A binder at this site must solve two chemical problems at once: satisfying the polar backbone along an exposed strand, and covering the nonpolar side chains between that strand and the neighboring helices, with charged groups nearby. The target is a putative quinol monooxygenase from Vibrio, and the binder is a nanobody. None of these nanobodies has been made or assayed, so all structures and outcomes are computed.

Target sequence: MSNINIIATLHTSAFSKESVRTAMKTVESLSRLEDGCIKYDLYEISEEFKGLPSTGGDFLVIETWKDQESLDRHAKSEHFLNLVSKFNEEELKITVQIINKLK

Starting nanobody: QVQLVESGGGSVQAGGSLRLSCVASGDTSSIKTFGWFRQAPGKEREGVAALSRSGNITYYADSVKGRFTVSLDNAKNTVYLQMNSLKPEDTALYYCAASRDLASFLGFEGSFDYWGQGTQVTVSA

Numbering is sequential along each chain, with no antibody scheme applied. Swaps are always in the nanobody, and the residues they contact are the target's. Initially, CDR2 pairs with the target strand at Ile94 and Val96, while CDR3 lies against the helical surface. Each mutant is compared with the parent sequence, the best design up to that point.

The I57V+Y59K mutant alters CDR2, where Ile57 packs against Phe80, Val84 and Ile94, and Tyr59 against Val96 and Ile98. Engineered into the parent sequence, the pair is predicted to loosen binding. No reliable complex emerges, but a shorter side chain and a new charge plausibly cover this nonpolar patch less well. The parent is retained.

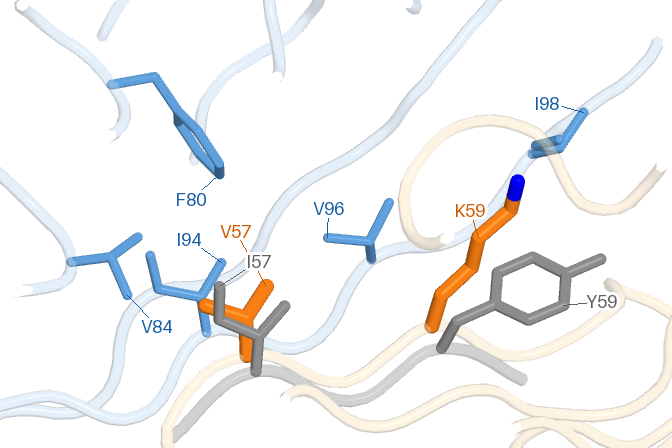
I57V+Y59K near target Phe80, Val84, Ile94, Val96 and Ile98, with old side chains gray, new ones orange and target residues blue. These views use one predicted model apiece and draw its polar contacts as dashes; the description keeps to bonds found in a majority of the models.

In N56Q+T58S, both original residues pair with the strand; Asn56 also hydrogen-bonds to the Phe87 backbone, and Thr58 to Thr95. The modeled swaps appear to enhance binding greatly. Ser58 keeps threonine's bonds, while Gln56 adds packing and a backbone hydrogen bond at Val84. Glutamine's longer reach may explain the gain, though neither swap is tested alone. This mutant becomes the parent sequence.

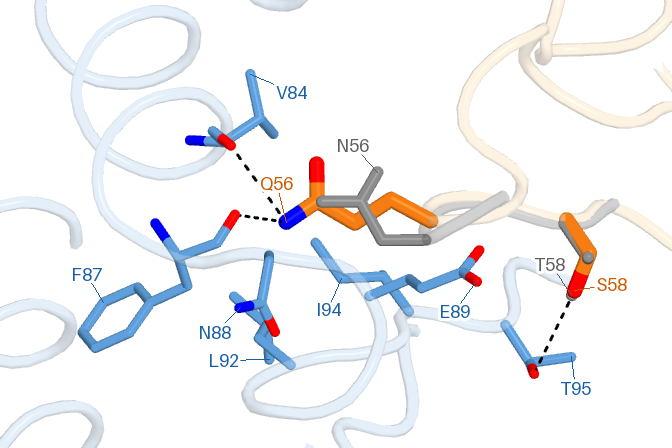
N56Q+T58S with target Val84, Phe87, Ile94 and Thr95.

Y59S+L106Y replaces Tyr59, which lies across Val96, Gln97 and Ile98, and CDR3's Leu106, which touches Leu71. For predicted binding, the combination is beneficial. Ser59 contacts only Val96 and nanobody Ala103 leaves Lys76, but Tyr106 spans Ile6, Leu71 and Val96. The ring probably covers enough nonpolar surface to offset those losses. Both swaps carry forward.

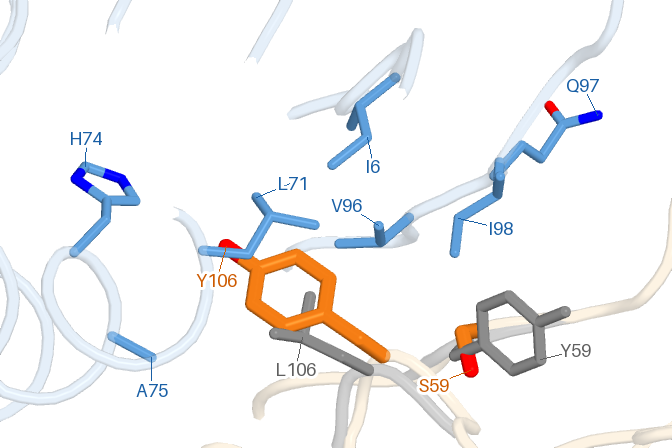
Y59S+L106Y with target Ile6, Leu71, Val96, Gln97 and Ile98.

S54A+G55R changes two CDR2 residues that only graze Glu89. Introduced into the parent sequence, it preserves predicted binding. Arg55 forms a salt bridge with Glu89 and Gln56 gains contact with Asn88. However, Gln56 loses a bond the parent makes to the Leu92 backbone, and framework Tyr60 loses its backbone bond to Val96. These effects may cancel, and the parent stays.

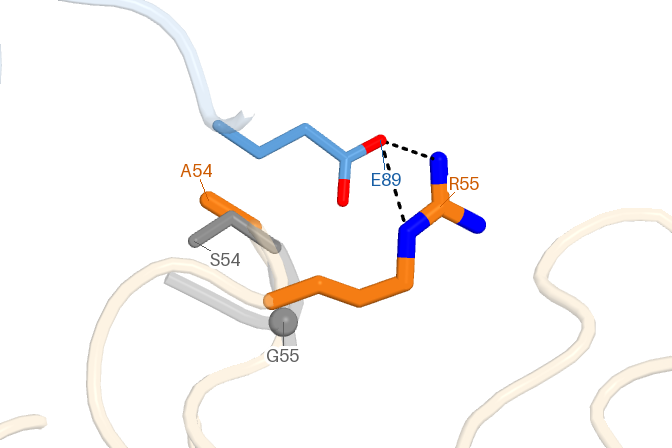
S54A+G55R beside target Glu89.

S54N+Q56S involves the peripheral Ser54 and also Gln56, which bonds to the backbones of Val84, Phe87 and Leu92. In the model, it appears to impair binding. Ser56 keeps the strand pairing and touches Glu89, but seems too short to make those three bonds. A new hydrogen bond from nanobody Asp62 to Gln97 does not compensate, and the mutant is dropped.

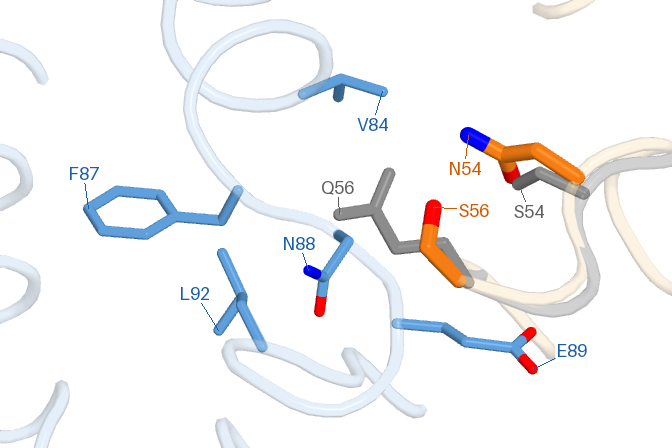
S54N+Q56S with target Val84, Phe87, Glu89 and Leu92.

S52R+Q56R places arginines at Ser52, which has no persistent target contact, and at the hydrogen-bonding Gln56. The computed effect on binding is strongly detrimental. The complex cannot be placed with confidence; two long cationic side chains may crowd the site or disturb CDR2. Neither swap is kept.

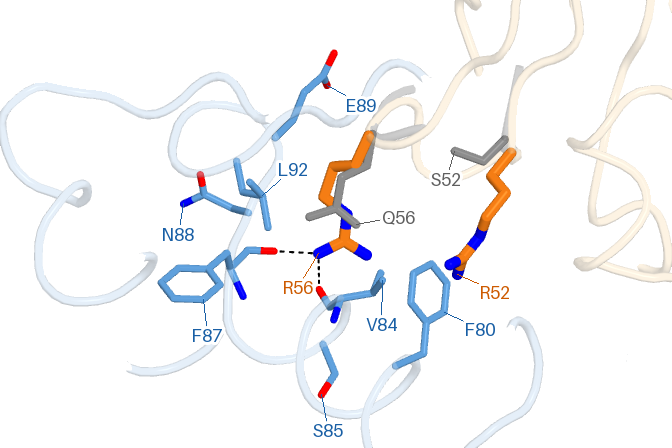
S52R+Q56R near target Phe80, Val84, Phe87 and Glu89.

I57Y+S59I enlarges Ile57, now against Phe80 and Ile94, and Ser59, against Val96. Built into the parent sequence, these swaps are expected to loosen binding sharply. No dependable binding mode results, so crowding by a ring at position 57 is only a possible cause. The parent is unchanged.

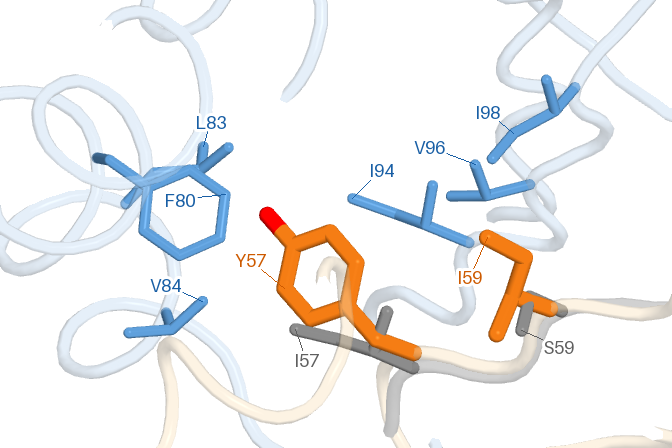
I57Y+S59I near target Phe80, Val84, Ile94 and Val96.

G55D+F105R alters Gly55, close to Glu89, and CDR3's Phe105, which rests on Ala75, Phe80 and Val96. As modeled, the pair appears to impair binding severely. The orientation is uncertain, but aspartate could repel Glu89, and arginine would put a charge on a nonpolar surface. Both are discarded.

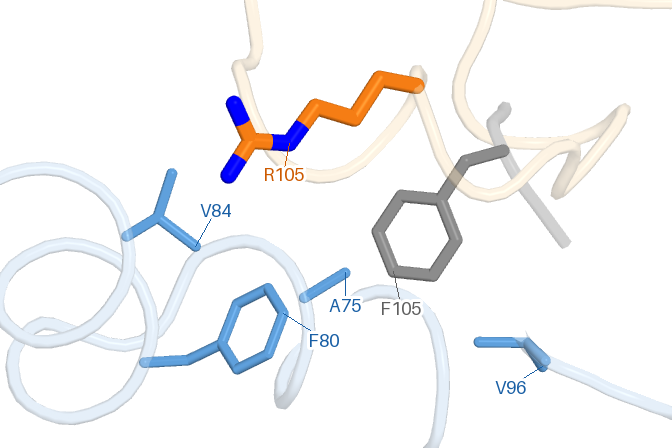
F105R near target Ala75, Phe80, Val84 and Val96.

G55L+A103Y adds bulk at Gly55, beside Glu89, and at Ala103, which now touches Asp72. For binding, the pair is predicted to be highly detrimental. With no credible complex to inspect, the cause is unclear, although tyrosine may not fit so near the helix. The parent remains.

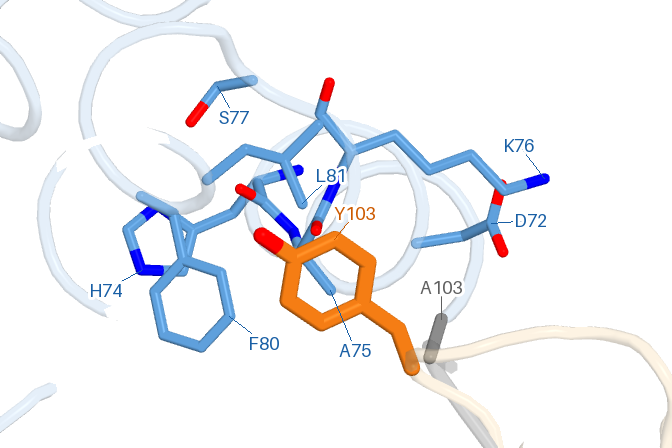
A103Y laid onto the parent's pose, with target Asp72, Ala75, Lys76 and Phe80.

F105M+F108Y exchanges two CDR3 rings: Phe105, on Ala75, Phe80 and Val96, and Phe108, on Gln68, Leu71 and Ile98. Engineered into the parent sequence, it greatly loosens predicted binding. Met105 makes no lasting contact, Tyr108 keeps only Gln68, and nanobody Ser58 and Tyr60 lose their contacts with Thr95. Flexible methionine and a polar hydroxyl probably suit these surfaces poorly. The mutant is set aside.

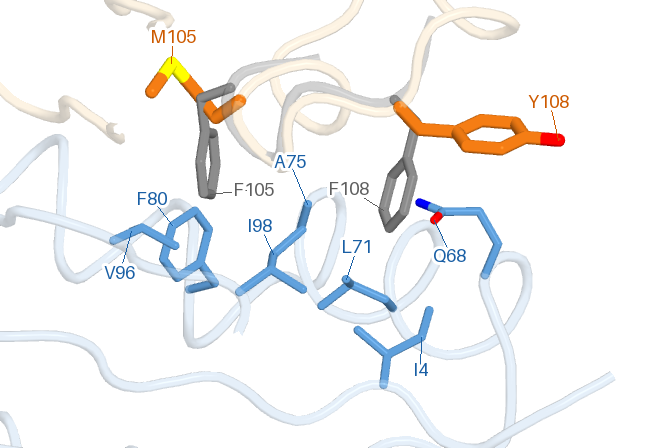
F105M+F108Y with target Gln68, Leu71, Ala75, Phe80, Val96 and Ile98.

D101Y+F108W replaces Asp101, which salt-bridges Lys76 but sits near the like-charged Asp72, and Phe108, on Gln68, Leu71 and Ile98. The modeled mutant appears to bind less well. Trp108 adds Ile4, but Tyr101 makes no stable contact. The Ser58 bond to Thr95, the Tyr60 bond to Val96 and the Phe105 contact with Ala75 also disappear. Losing the salt bridge, or displacement by the larger ring, could be responsible. The parent stands.

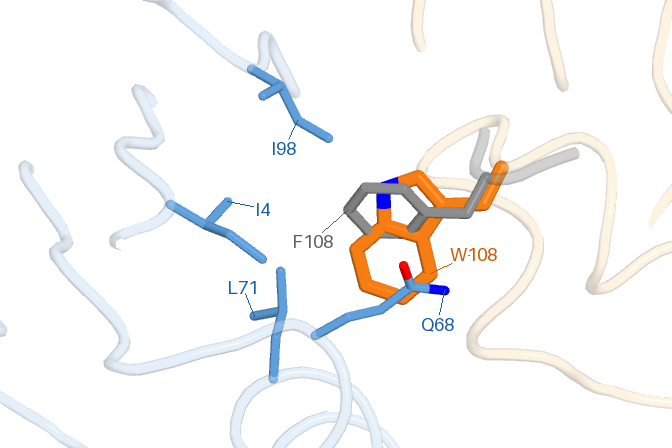
F108W with target Ile4, Gln68, Leu71 and Ile98.

G55R+I57L revisits Gly55, near Glu89, along with Ile57, on Phe80 and Ile94. For computed binding, the pair is beneficial. Arg55 again salt-bridges Glu89, and Leu57 adds Val84 to its packing. Gln56 gains Asn88 while giving up its Val84 packing and Leu92 bond, and Asp101 no longer sits close to Asp72. Because G55R was neutral alongside S54A, leucine's shape may be important, though it is not isolated. This is the new parent sequence.

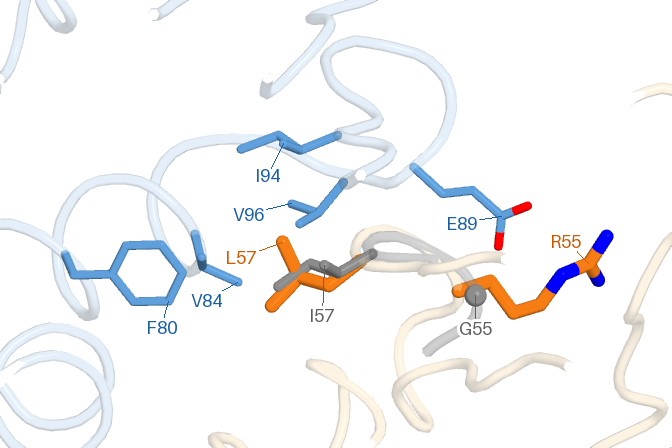
G55R+I57L with target Phe80, Val84, Glu89 and Ile94.

R55N+L57I changes Arg55, paired with Glu89, and Leu57, on Phe80, Val84 and Ile94. Introduced into the parent sequence, it is predicted to loosen binding substantially. Asn55 makes only glancing contacts, Ile57 retains just Ile94, and Ser58 loses its bond to Thr95. The lost charge pair and thinner packing probably both matter. Arg55 and Leu57 stay.

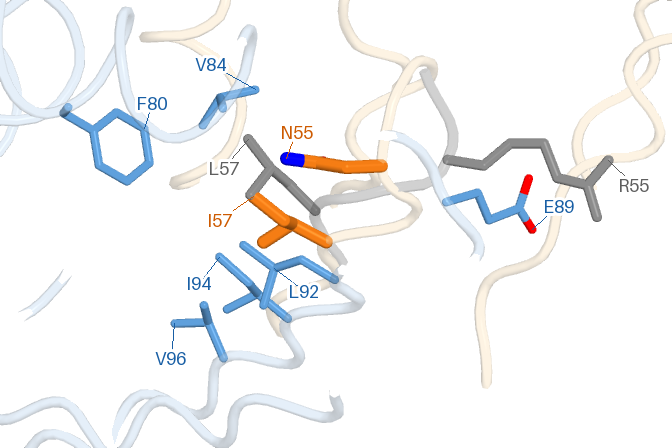
R55N+L57I with target Phe80, Val84, Glu89 and Ile94.

S58G+F105L trims Ser58, which pairs with the strand and bonds to Thr95, and Phe105, now on Phe80 and Val96. Modeling indicates greatly impaired binding. Gly58 keeps the backbone pairing but has no hydroxyl for Thr95, and Leu105 disengages, although Tyr106 gains Ala75. As with methionine, an aliphatic chain seems unable to replace the ring. Neither swap is adopted.

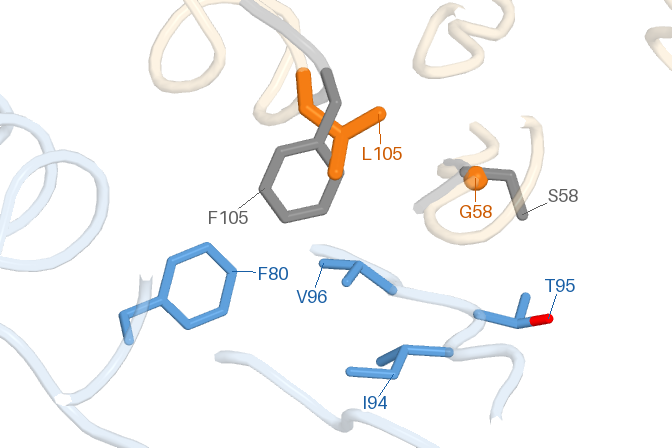
S58G+F105L with target Phe80, Ile94, Thr95 and Val96.

S99G+Y106A shortens Ser99, which has no regular target contact, and Tyr106, on Ile6, Leu71 and Val96. The predicted effect on binding is very detrimental. Ala106 merely brushes Ile98, probably leaving the nonpolar patch uncovered, and Gly99 may also make CDR3 more flexible. The parent is kept.

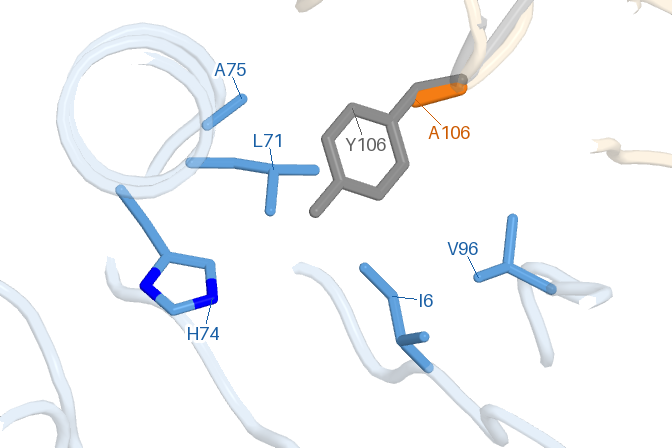
Y106A with target Ile6, Leu71 and Val96.

L102D+F108T replaces Leu102, which skims Ala75, Phe80 and Leu81, and Phe108, now on Ile4, Gln68 and Ile98. Placed in the parent sequence, the swaps loosen modeled binding. Asp102 makes no consistent contact. Thr108 hydrogen-bonds to Gln68 and Gln56 regains its Leu92 bond, but these apparently cannot replace the lost packing on Ile4 and Ile98. The mutant is not retained.

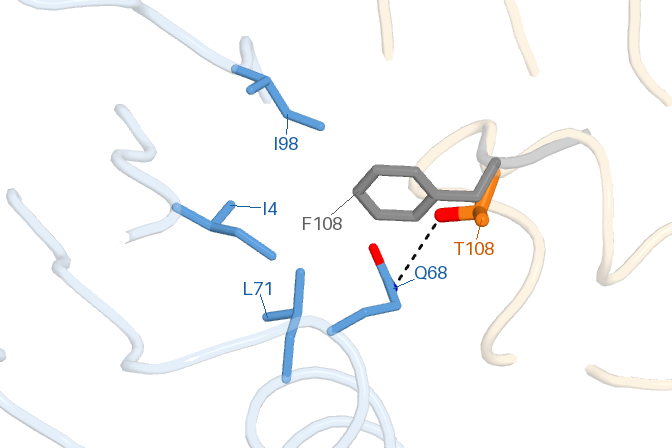
F108T with target Ile4, Gln68, Leu71 and Ile98.

The best design overall carries G55R+N56Q+I57L+T58S+Y59S+L106Y. Its interface is modeled with confidence, and it is predicted to bind far better than the starting nanobody.

Final nanobody: QVQLVESGGGSVQAGGSLRLSCVASGDTSSIKTFGWFRQAPGKEREGVAALSRSRQLSSYADSVKGRFTVSLDNAKNTVYLQMNSLKPEDTALYYCAASRDLASFYGFEGSFDYWGQGTQVTVSA

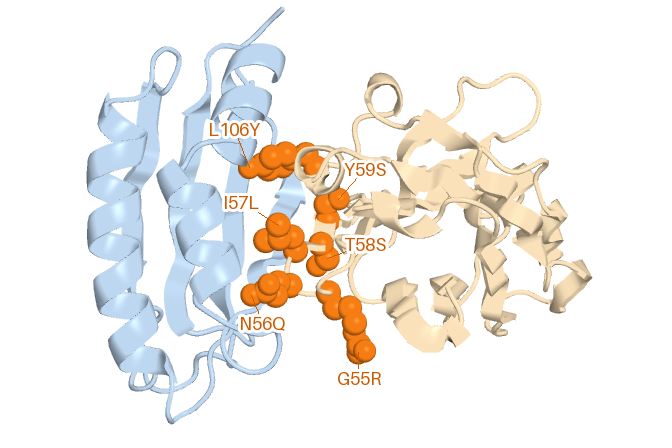
The final complex, with the target pale blue, the nanobody pale orange and side chains that differ from the start as orange spheres.

The predictions favor a CDR2 that pairs with the target backbone at Ile94 and Val96, with Gln56 reaching the Val84 and Phe87 backbones and a small hydroxyl at position 58 bonding to Thr95. Leucine at 57 covers Phe80, Val84 and Ile94, while serine suffices at 59. In CDR3, they favor three aromatic rings: Phe105 on Phe80 and Val96, Tyr106 on Ile6, Leu71 and Val96, and Phe108 on Ile4, Gln68 and Ile98. Complementary charges flank this core, with nanobody Arg55 facing target Glu89 and nanobody Asp101 facing target Lys76. Because all swaps come in pairs, individual effects remain inferences, but the predictions disfavor shrinking or charging the aromatic positions, replacing Gln56 with serine or arginine, removing the hydroxyl at 58, and placing large rings at 57 or 103.